The target is dephospho-CoA kinase from Borreliella burgdorferi.

Target sequence: MGRNPLIIGVTGRIASGKDTVSKIISNKYGFYEINADKLGHSVLHEKKEEIVKIFGQKILNTKNEIDKLLLRNLVFNDNKELKKLESVSHPVILSKIKKILIQNQSTKIIINAALLFKMNLEKLCDYIIVLKAKNSIIKNRLSYSIPNIDSNMINKILKIQKDIFFEKNIINLKIINIINNKNYAYLEKEIEKKMQGIINYERFE

Starting minibinder: MTLKELEKRGYELFDGASEEEFQEVVRYLAEYKKDMKENPSKYTEDDRKLLKFIAENTIETAEDQGKSEEVIEKLKEIAS

Predicted structure:
Amino acid sequence: MGRNPLIIGVTGRIASGKDTVSKIISNKYGFYEINADKLGHSVLHEKKEEIVKIFGQKILNTKNEIDKLLLRNLVFNDNKELKKLESVSHPVILSKIKKILIQNQSTKIIINAALLFKMNLEKLCDYIIVLKAKNSIIKNRLSYSIPNIDSNMINKILKIQKDIFFEKNIINLKIINIINNKNYAYLEKEIEKKMQGIINYERFE
Amino acid sequence: MTLKELEKRGYELFDGASEEEFQEVVRYLAEYKKDMKENPSKYTEDDRKLLKFIAENTIETAEDQGKSEEVIEKLKEIAS
Repeated sequence: MGRNPLIIGVTGRIASGKDTVSKIISNKYGFYEINADKLGHSVLHEKKEEIVKIFGQKILNTKNEIDKLLLRNLVFNDNKELKKLESVSHPVILSKIKKILIQNQSTKIIINAALLFKMNLEKLCDYIIVLKAKNSIIKNRLSYSIPNIDSNMINKILKIQKDIFFEKNIINLKIINIINNKNYAYLEKEIEKKMQGIINYERFE
Repeated sequence: MTLKELEKRGYELFDGASEEEFQEVVRYLAEYKKDMKENPSKYTEDDRKLLKFIAENTIETAEDQGKSEEVIEKLKEIAS
């Protein structure tokens, strides 16, 4: 049984433009967006007991709630701790996505996810758009969007993300790169070109 | 080495790398640039844009780490 909906994955490093591209495609081409990053926001609440069992009560604040800053700092500084958190969060997010796919009647779907490859979400996609931008452009965008972020924090984020586009054995996937080093008008024209190609191909297959 | 593997190698230089590691990346980029010129039907315009992107991002990394003028000049030539 072939897939009924056309599913496009959208991914990229922080501040590369993945959310912007996802929004443009959703609005201009009628795709239903599933934002996997937003689905992860509730995981700390839903899986509080399991997360506390893994990390200990040291991650709780005085109100007996998970301290998001403490947990974030713990996992940013230790890849083993990050993997422990991901072992809880990734199955929850995947389950939520699959539930939305079953319940949704749309024929055109975006999966917007920074960790698309790390979570094996590429297996759900017919095409994957990968947003790229030069390091200097990402740093500049972050400096304007997040007050008081310093270059050490930016470098840590970029180090963590250096592997997010690397995937082995994706020869059969249709990967589309969009380099977002310029302005919004240029980005819109690039999206139009890529989307016209996708729509024309799917119309005739 | 594929272009995607080369892109990953370029990101790996970010943490600090030797002159020799940069020269290796430069060699692969130069080989791709030459092959794209000699065998244009083998590559898409997106492949050419990706090569240019990798070279440009590697220039920034090389400058930040004080690599030789030779490395930087070769990268600029590839990105041109």

Every structure and binding outcome here is a computer prediction, not a measurement.

## K49->R

Is the K49->R variant going to bind the target worse?

Prediction: Yes, worse. Binder K49 forms a salt bridge with target E190. Arginine keeps the charge but yields no reliable binding pose, perhaps because its broader tip fits poorly. The starting design remains the current lead.

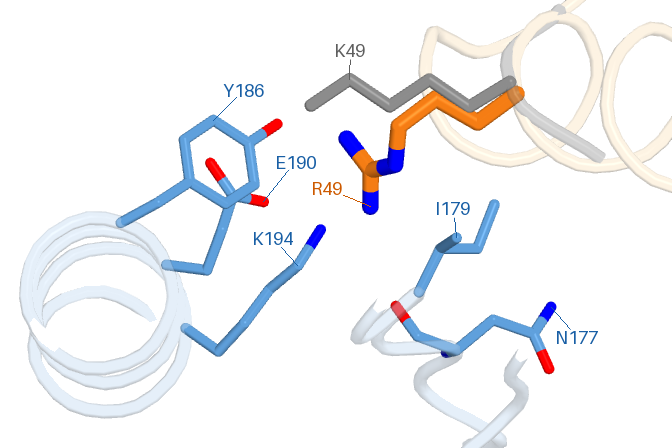
K49->R laid onto the earlier pose near target E190 and K194, with the old side chain gray, the new one orange and target residues blue. The close-ups each come from a single predicted structure, whose polar contacts are dashed; some don't hold up in repeat predictions, and the text doesn't count them.

## F14->E and Y32->H

Are F14->E and Y32->H an upgrade over the current lead?

Prediction: Yes, an upgrade, and both carry forward. Binder position 14, in helix 1, trades packing against target L158 for a salt bridge to R13 and a hydrogen bond to N135. Binder position 32 makes no lasting contact either way, though neither change is tested alone.

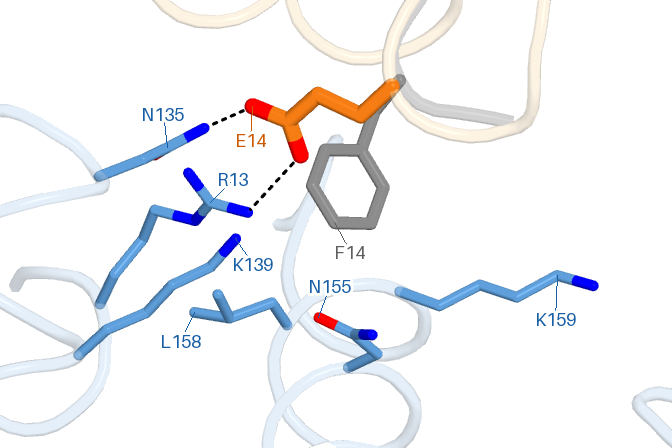
F14->E near target R13, N135 and L158.

## T2->W

What is the binding outcome of T2->W?

Prediction: Greatly impaired binding. Binder T2 sits in a loop with no steady hold on the target, yet tryptophan leaves the pose uncertain. The contacts don't explain why.

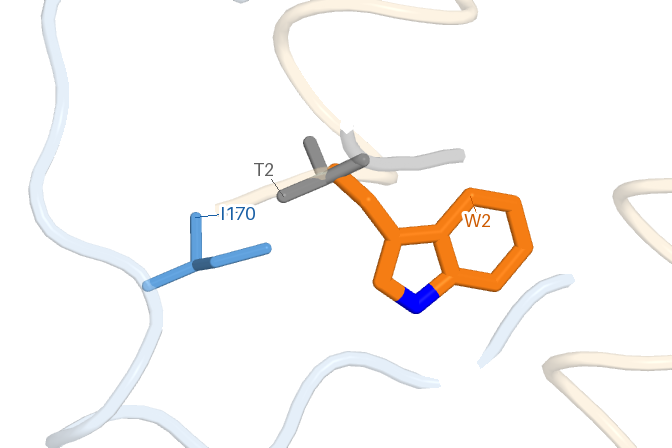
T2->W near target I170.

## F53->E

Will the F53->E variant bind worse?

Prediction: Yes, far worse. F53, in binder helix 3, rests against target K132, A133, K134 and I179. Glutamate gives no dependable pose despite the nearby lysines, suggesting that this patch needs nonpolar packing, which lysine's long carbon chain can also support.

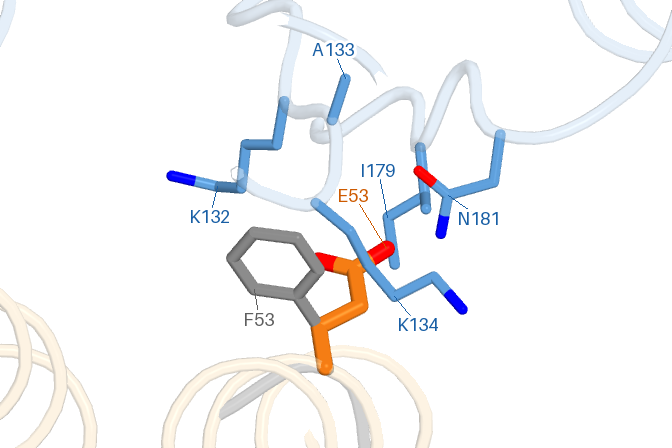
F53->E laid onto the earlier pose near target K132, A133, K134 and I179.

## Y11->W

Is Y11->W an upgrade for binding?

Prediction: No, a large downgrade. Y11, in binder helix 1, lies against target R13 and K162. Tryptophan keeps K162, adds a backbone hydrogen bond there and reaches target F165, but leaves R13. The larger ring may fit awkwardly despite its new contacts.

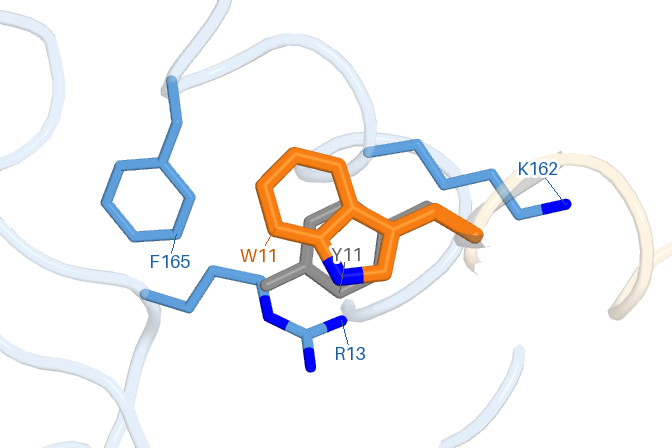
Y11->W among target R13, K162 and F165.

## K4->E and E60->F

How does binding fare with K4->E and E60->F?

Prediction: It is greatly impaired. Binder K4 leans on target F166, while binder E60 forms a salt bridge with target K134 and hydrogen bonds with S136. The variant has no convincing pose. Phenylalanine cannot make those polar links, but either change could be responsible.

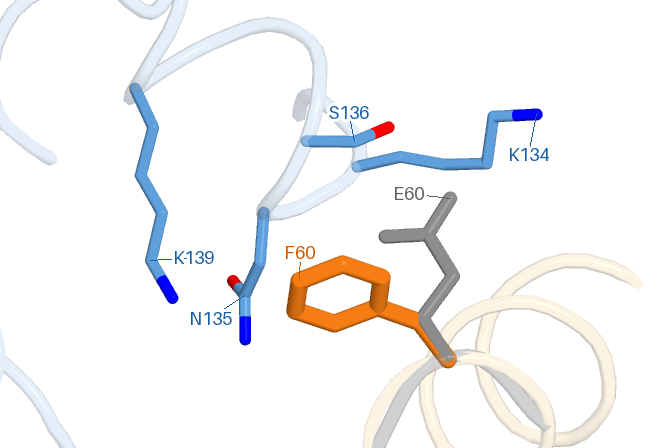
E60->F laid onto the earlier pose near target K134 and S136.

## K8->R and E12->D

Is the variant with K8->R and E12->D going to bind worse?

Prediction: Yes, worse. In binder helix 1, R8 meets target F166 as lysine does, and D12 grazes target K162, where E12 has no steady contact. These small differences offer no clear cause.

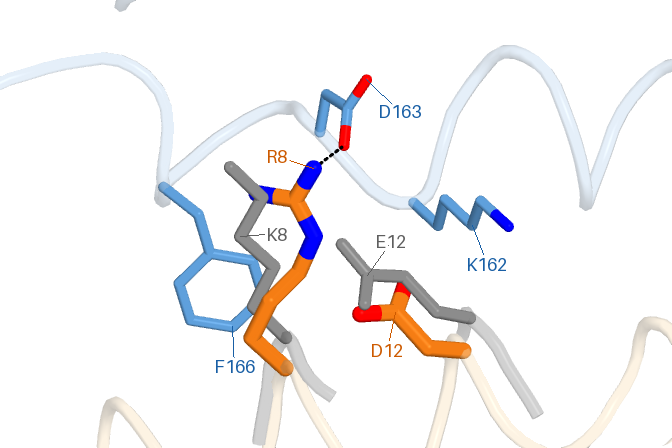
K8->R and E12->D near target K162, D163 and F166.

## K8->V, Y11->W and D15->Q

Do K8->V, Y11->W and D15->Q upgrade the current lead?

Prediction: No, they are a downgrade. Binder V8 retains target F166, and binder W11 adds target F165 to R13 and K162. Binder position 15 swaps its salt bridge with target K162 for packing against K159. Losing that charge pair may hurt, though its effect isn't isolated.

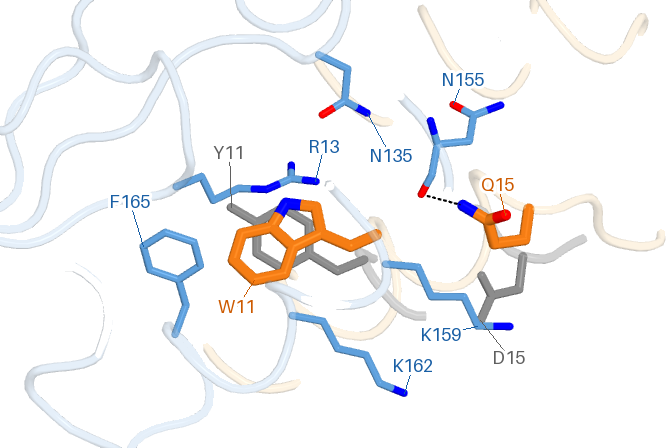
Y11->W and D15->Q near target R13, K159, K162 and F165.

## F53->V

What does F53->V do to binding?

Prediction: It greatly impairs it. Valine is nonpolar, yet the binder can no longer be placed with confidence. It is probably too short to cover target K132, A133, K134 and I179 as the ring does.

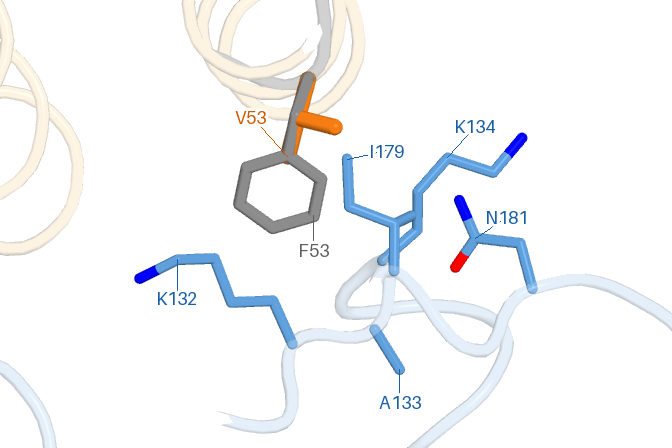
F53->V laid onto the earlier pose near target K132, A133, K134 and I179.

## N57->Q

Will the N57->Q variant bind worse?

Prediction: No, better, and it becomes the current lead. Q57, in binder helix 3, keeps the hydrogen bond to target N135's backbone, adds one to its side chain and packs against target K134. The extra reach seems to outweigh losing the salt bridge between binder E14 and target R13.

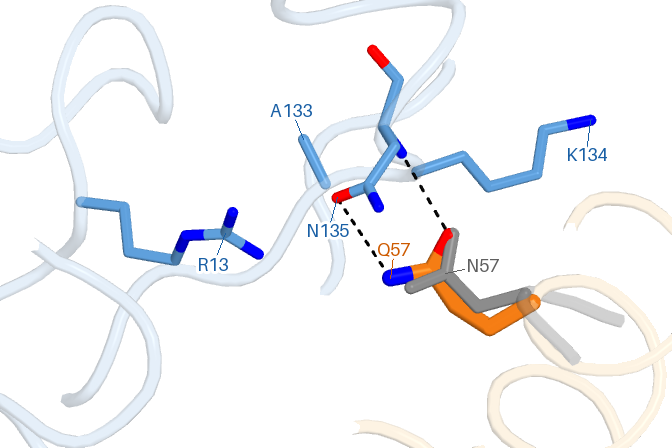
N57->Q beside target K134 and N135.

## E60->Q

Is E60->Q an upgrade over the current lead?

Prediction: No, a large downgrade. Binder E60 lies against target K134 and hydrogen bonds to the backbone and side chain of target S136. Glutamine is similar in size but gives no trustworthy pose, suggesting that the negative charge matters.

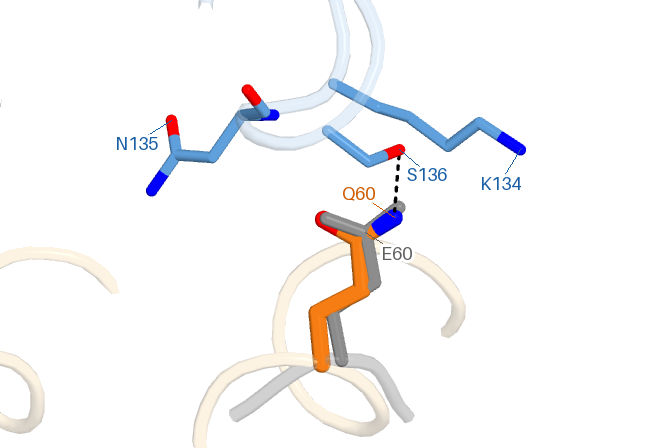
E60->Q beside target K134, N135 and S136.

## K4->E and E7->F

What is the binding outcome of K4->E with E7->F?

Prediction: Greatly impaired binding. Binder F7 still touches target K132 and moves from F166 to F165, but loses E7's salt bridge to K132. Binder E4 only brushes the target. Elsewhere, binder Y11 and Q57 lose their packing against target F166 and K134, respectively. The missing bridge is one plausible cause, but K4->E may contribute.

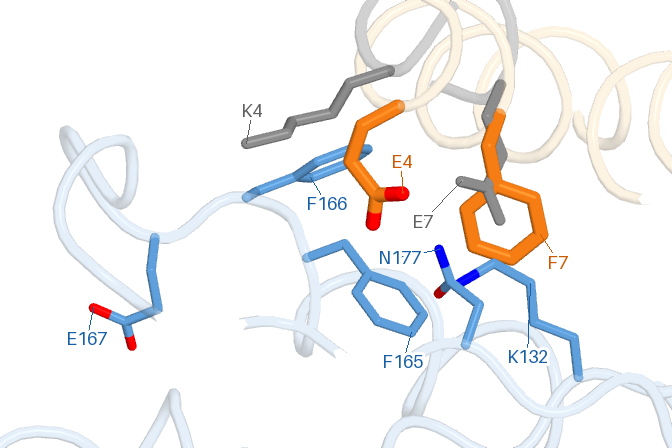
K4->E and E7->F near target K132, F165, F166 and N177.

## K8->V and E14->T

Is the variant with K8->V and E14->T going to bind worse?

Prediction: Yes, worse. Binder V8 sits more snugly on target F166, and binder L50 picks up target K132. However, binder T14 only skims target N135, and the added packing may not repay the lost hydrogen bond.

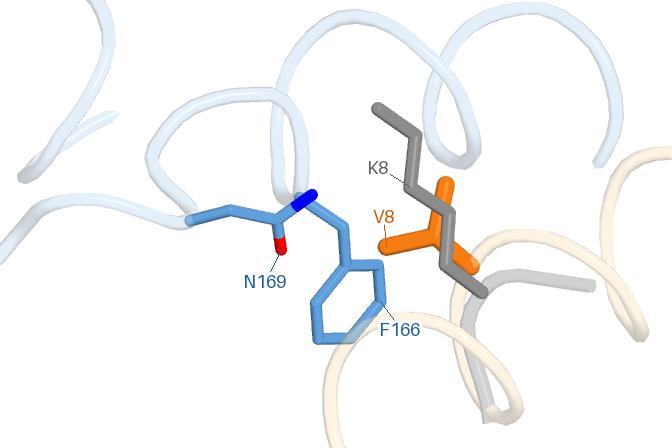
K8->V near target F166 and N169.

## E14->W, E45->R and Q57->I

Are E14->W, E45->R and Q57->I an upgrade?

Prediction: No, a large downgrade. Binder E14 and Q57 both hydrogen bond to target N135, while binder E45 has no regular partner. No reliable pose emerges, possibly because both of those N135 partners are replaced at once.

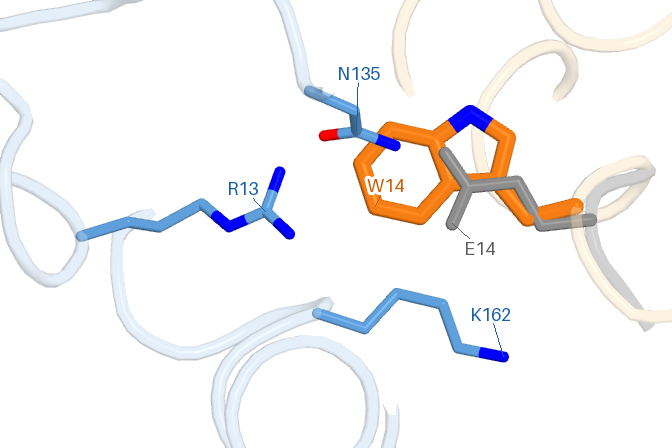
E14->W laid onto the earlier pose near target R13, N135 and K162.

## K4->L, A17->G and E60->D

How does binding fare with K4->L, A17->G and E60->D?

Prediction: It improves, and all three carry forward. Where binder K4 just grazes target E167, leucine nestles against the nonpolar F165, F166 and I170. Binder D60 keeps its charge and contacts, adding packing against target S136 and a hydrogen bond to N135's backbone. Binder loop position 17 still has no steady contact. Elsewhere, binder E14 regains its salt bridge to target R13, and binder D64 forms one with target K139. No single change can take the credit.

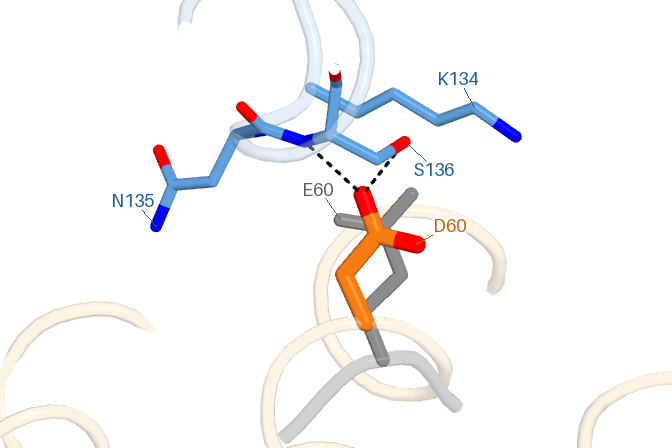
E60->D beside target K134, N135 and S136.

## F53->I and D60->Y

Will the variant with F53->I and D60->Y bind worse?

Prediction: Yes, far worse. Binder helix 3 gives up both the ring against target I179 and the acid at target S136, and its placement becomes uncertain. Earlier single changes suggest that either loss could be enough.

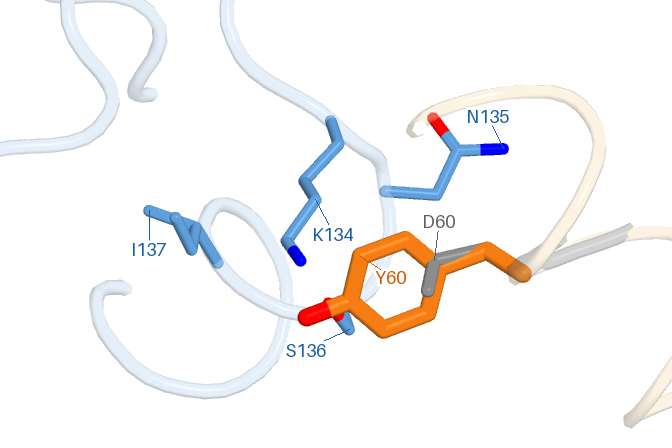
D60->Y laid onto the earlier pose near target K134, N135 and S136.

## Q57->L

Is Q57->L an upgrade over the current lead?

Prediction: No, a sideways move, so Q57 stays. Leucine loses the hydrogen bonds to target N135 and only brushes it and K134. A new hydrogen bond from binder E56 to target N181 may compensate.

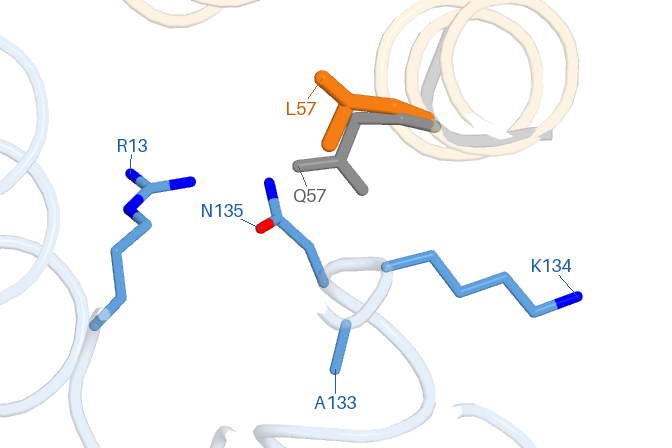
Q57->L beside target K134 and N135.

## Y11->A

What does Y11->A do to binding?

Prediction: It leaves it about unchanged, so Y11 stays. Alanine loses target R13 and only grazes K162, F165 and F166. Binder E56 gains packing against target K134, while binder L4 and D60 each lose some. The tyrosine ring appears dispensable despite its contacts.

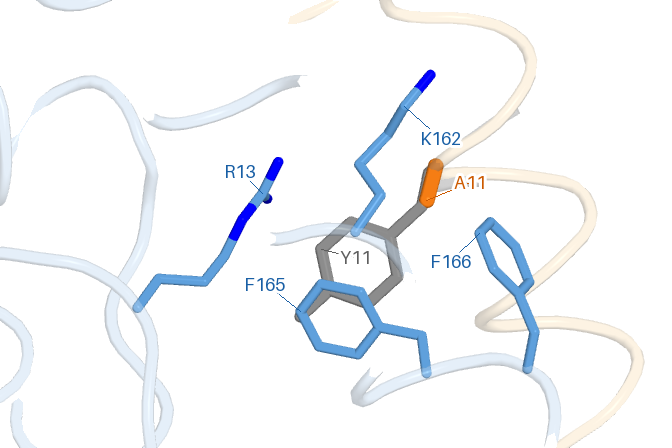
Y11->A among target R13, K162, F165 and F166.

## What this target wants

The best design carries K4->L, F14->E, A17->G, Y32->H, N57->Q and E60->D, and is predicted to bind far better than the start.

Final sequence: MTLLELEKRGYELEDGGSEEEFQEVVRYLAEHKKDMKENPSKYTEDDRKLLKFIAEQTIDTAEDQGKSEEVIEKLKEIAS

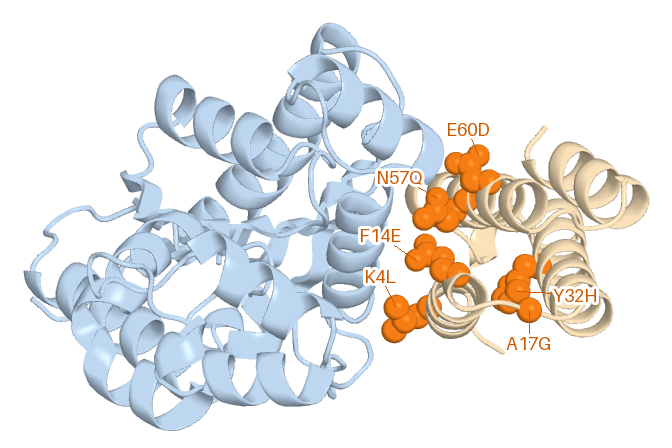
The final complex, with the target pale blue, the binder pale orange and side chains that differ from the start as orange spheres.

On binder helix 3, the predictions favor phenylalanine at 53, covering target K132 to K134 and I179, and an acid at 60, hydrogen bonding to target S136. At binder position 57, glutamine beats asparagine, though leucine does about as well. At 49, lysine is preferred to arginine opposite target E190.

On helix 1, the favored design places leucine at 4 against the target's nonpolar patch, and acids at 7, 14 and 15 against target K132, R13 and K162, respectively. That evidence comes from combined changes, so it is less certain.

The predictions argue against a smaller or charged side chain at binder position 53, a neutral one at 60, and tryptophan at 2 or 11.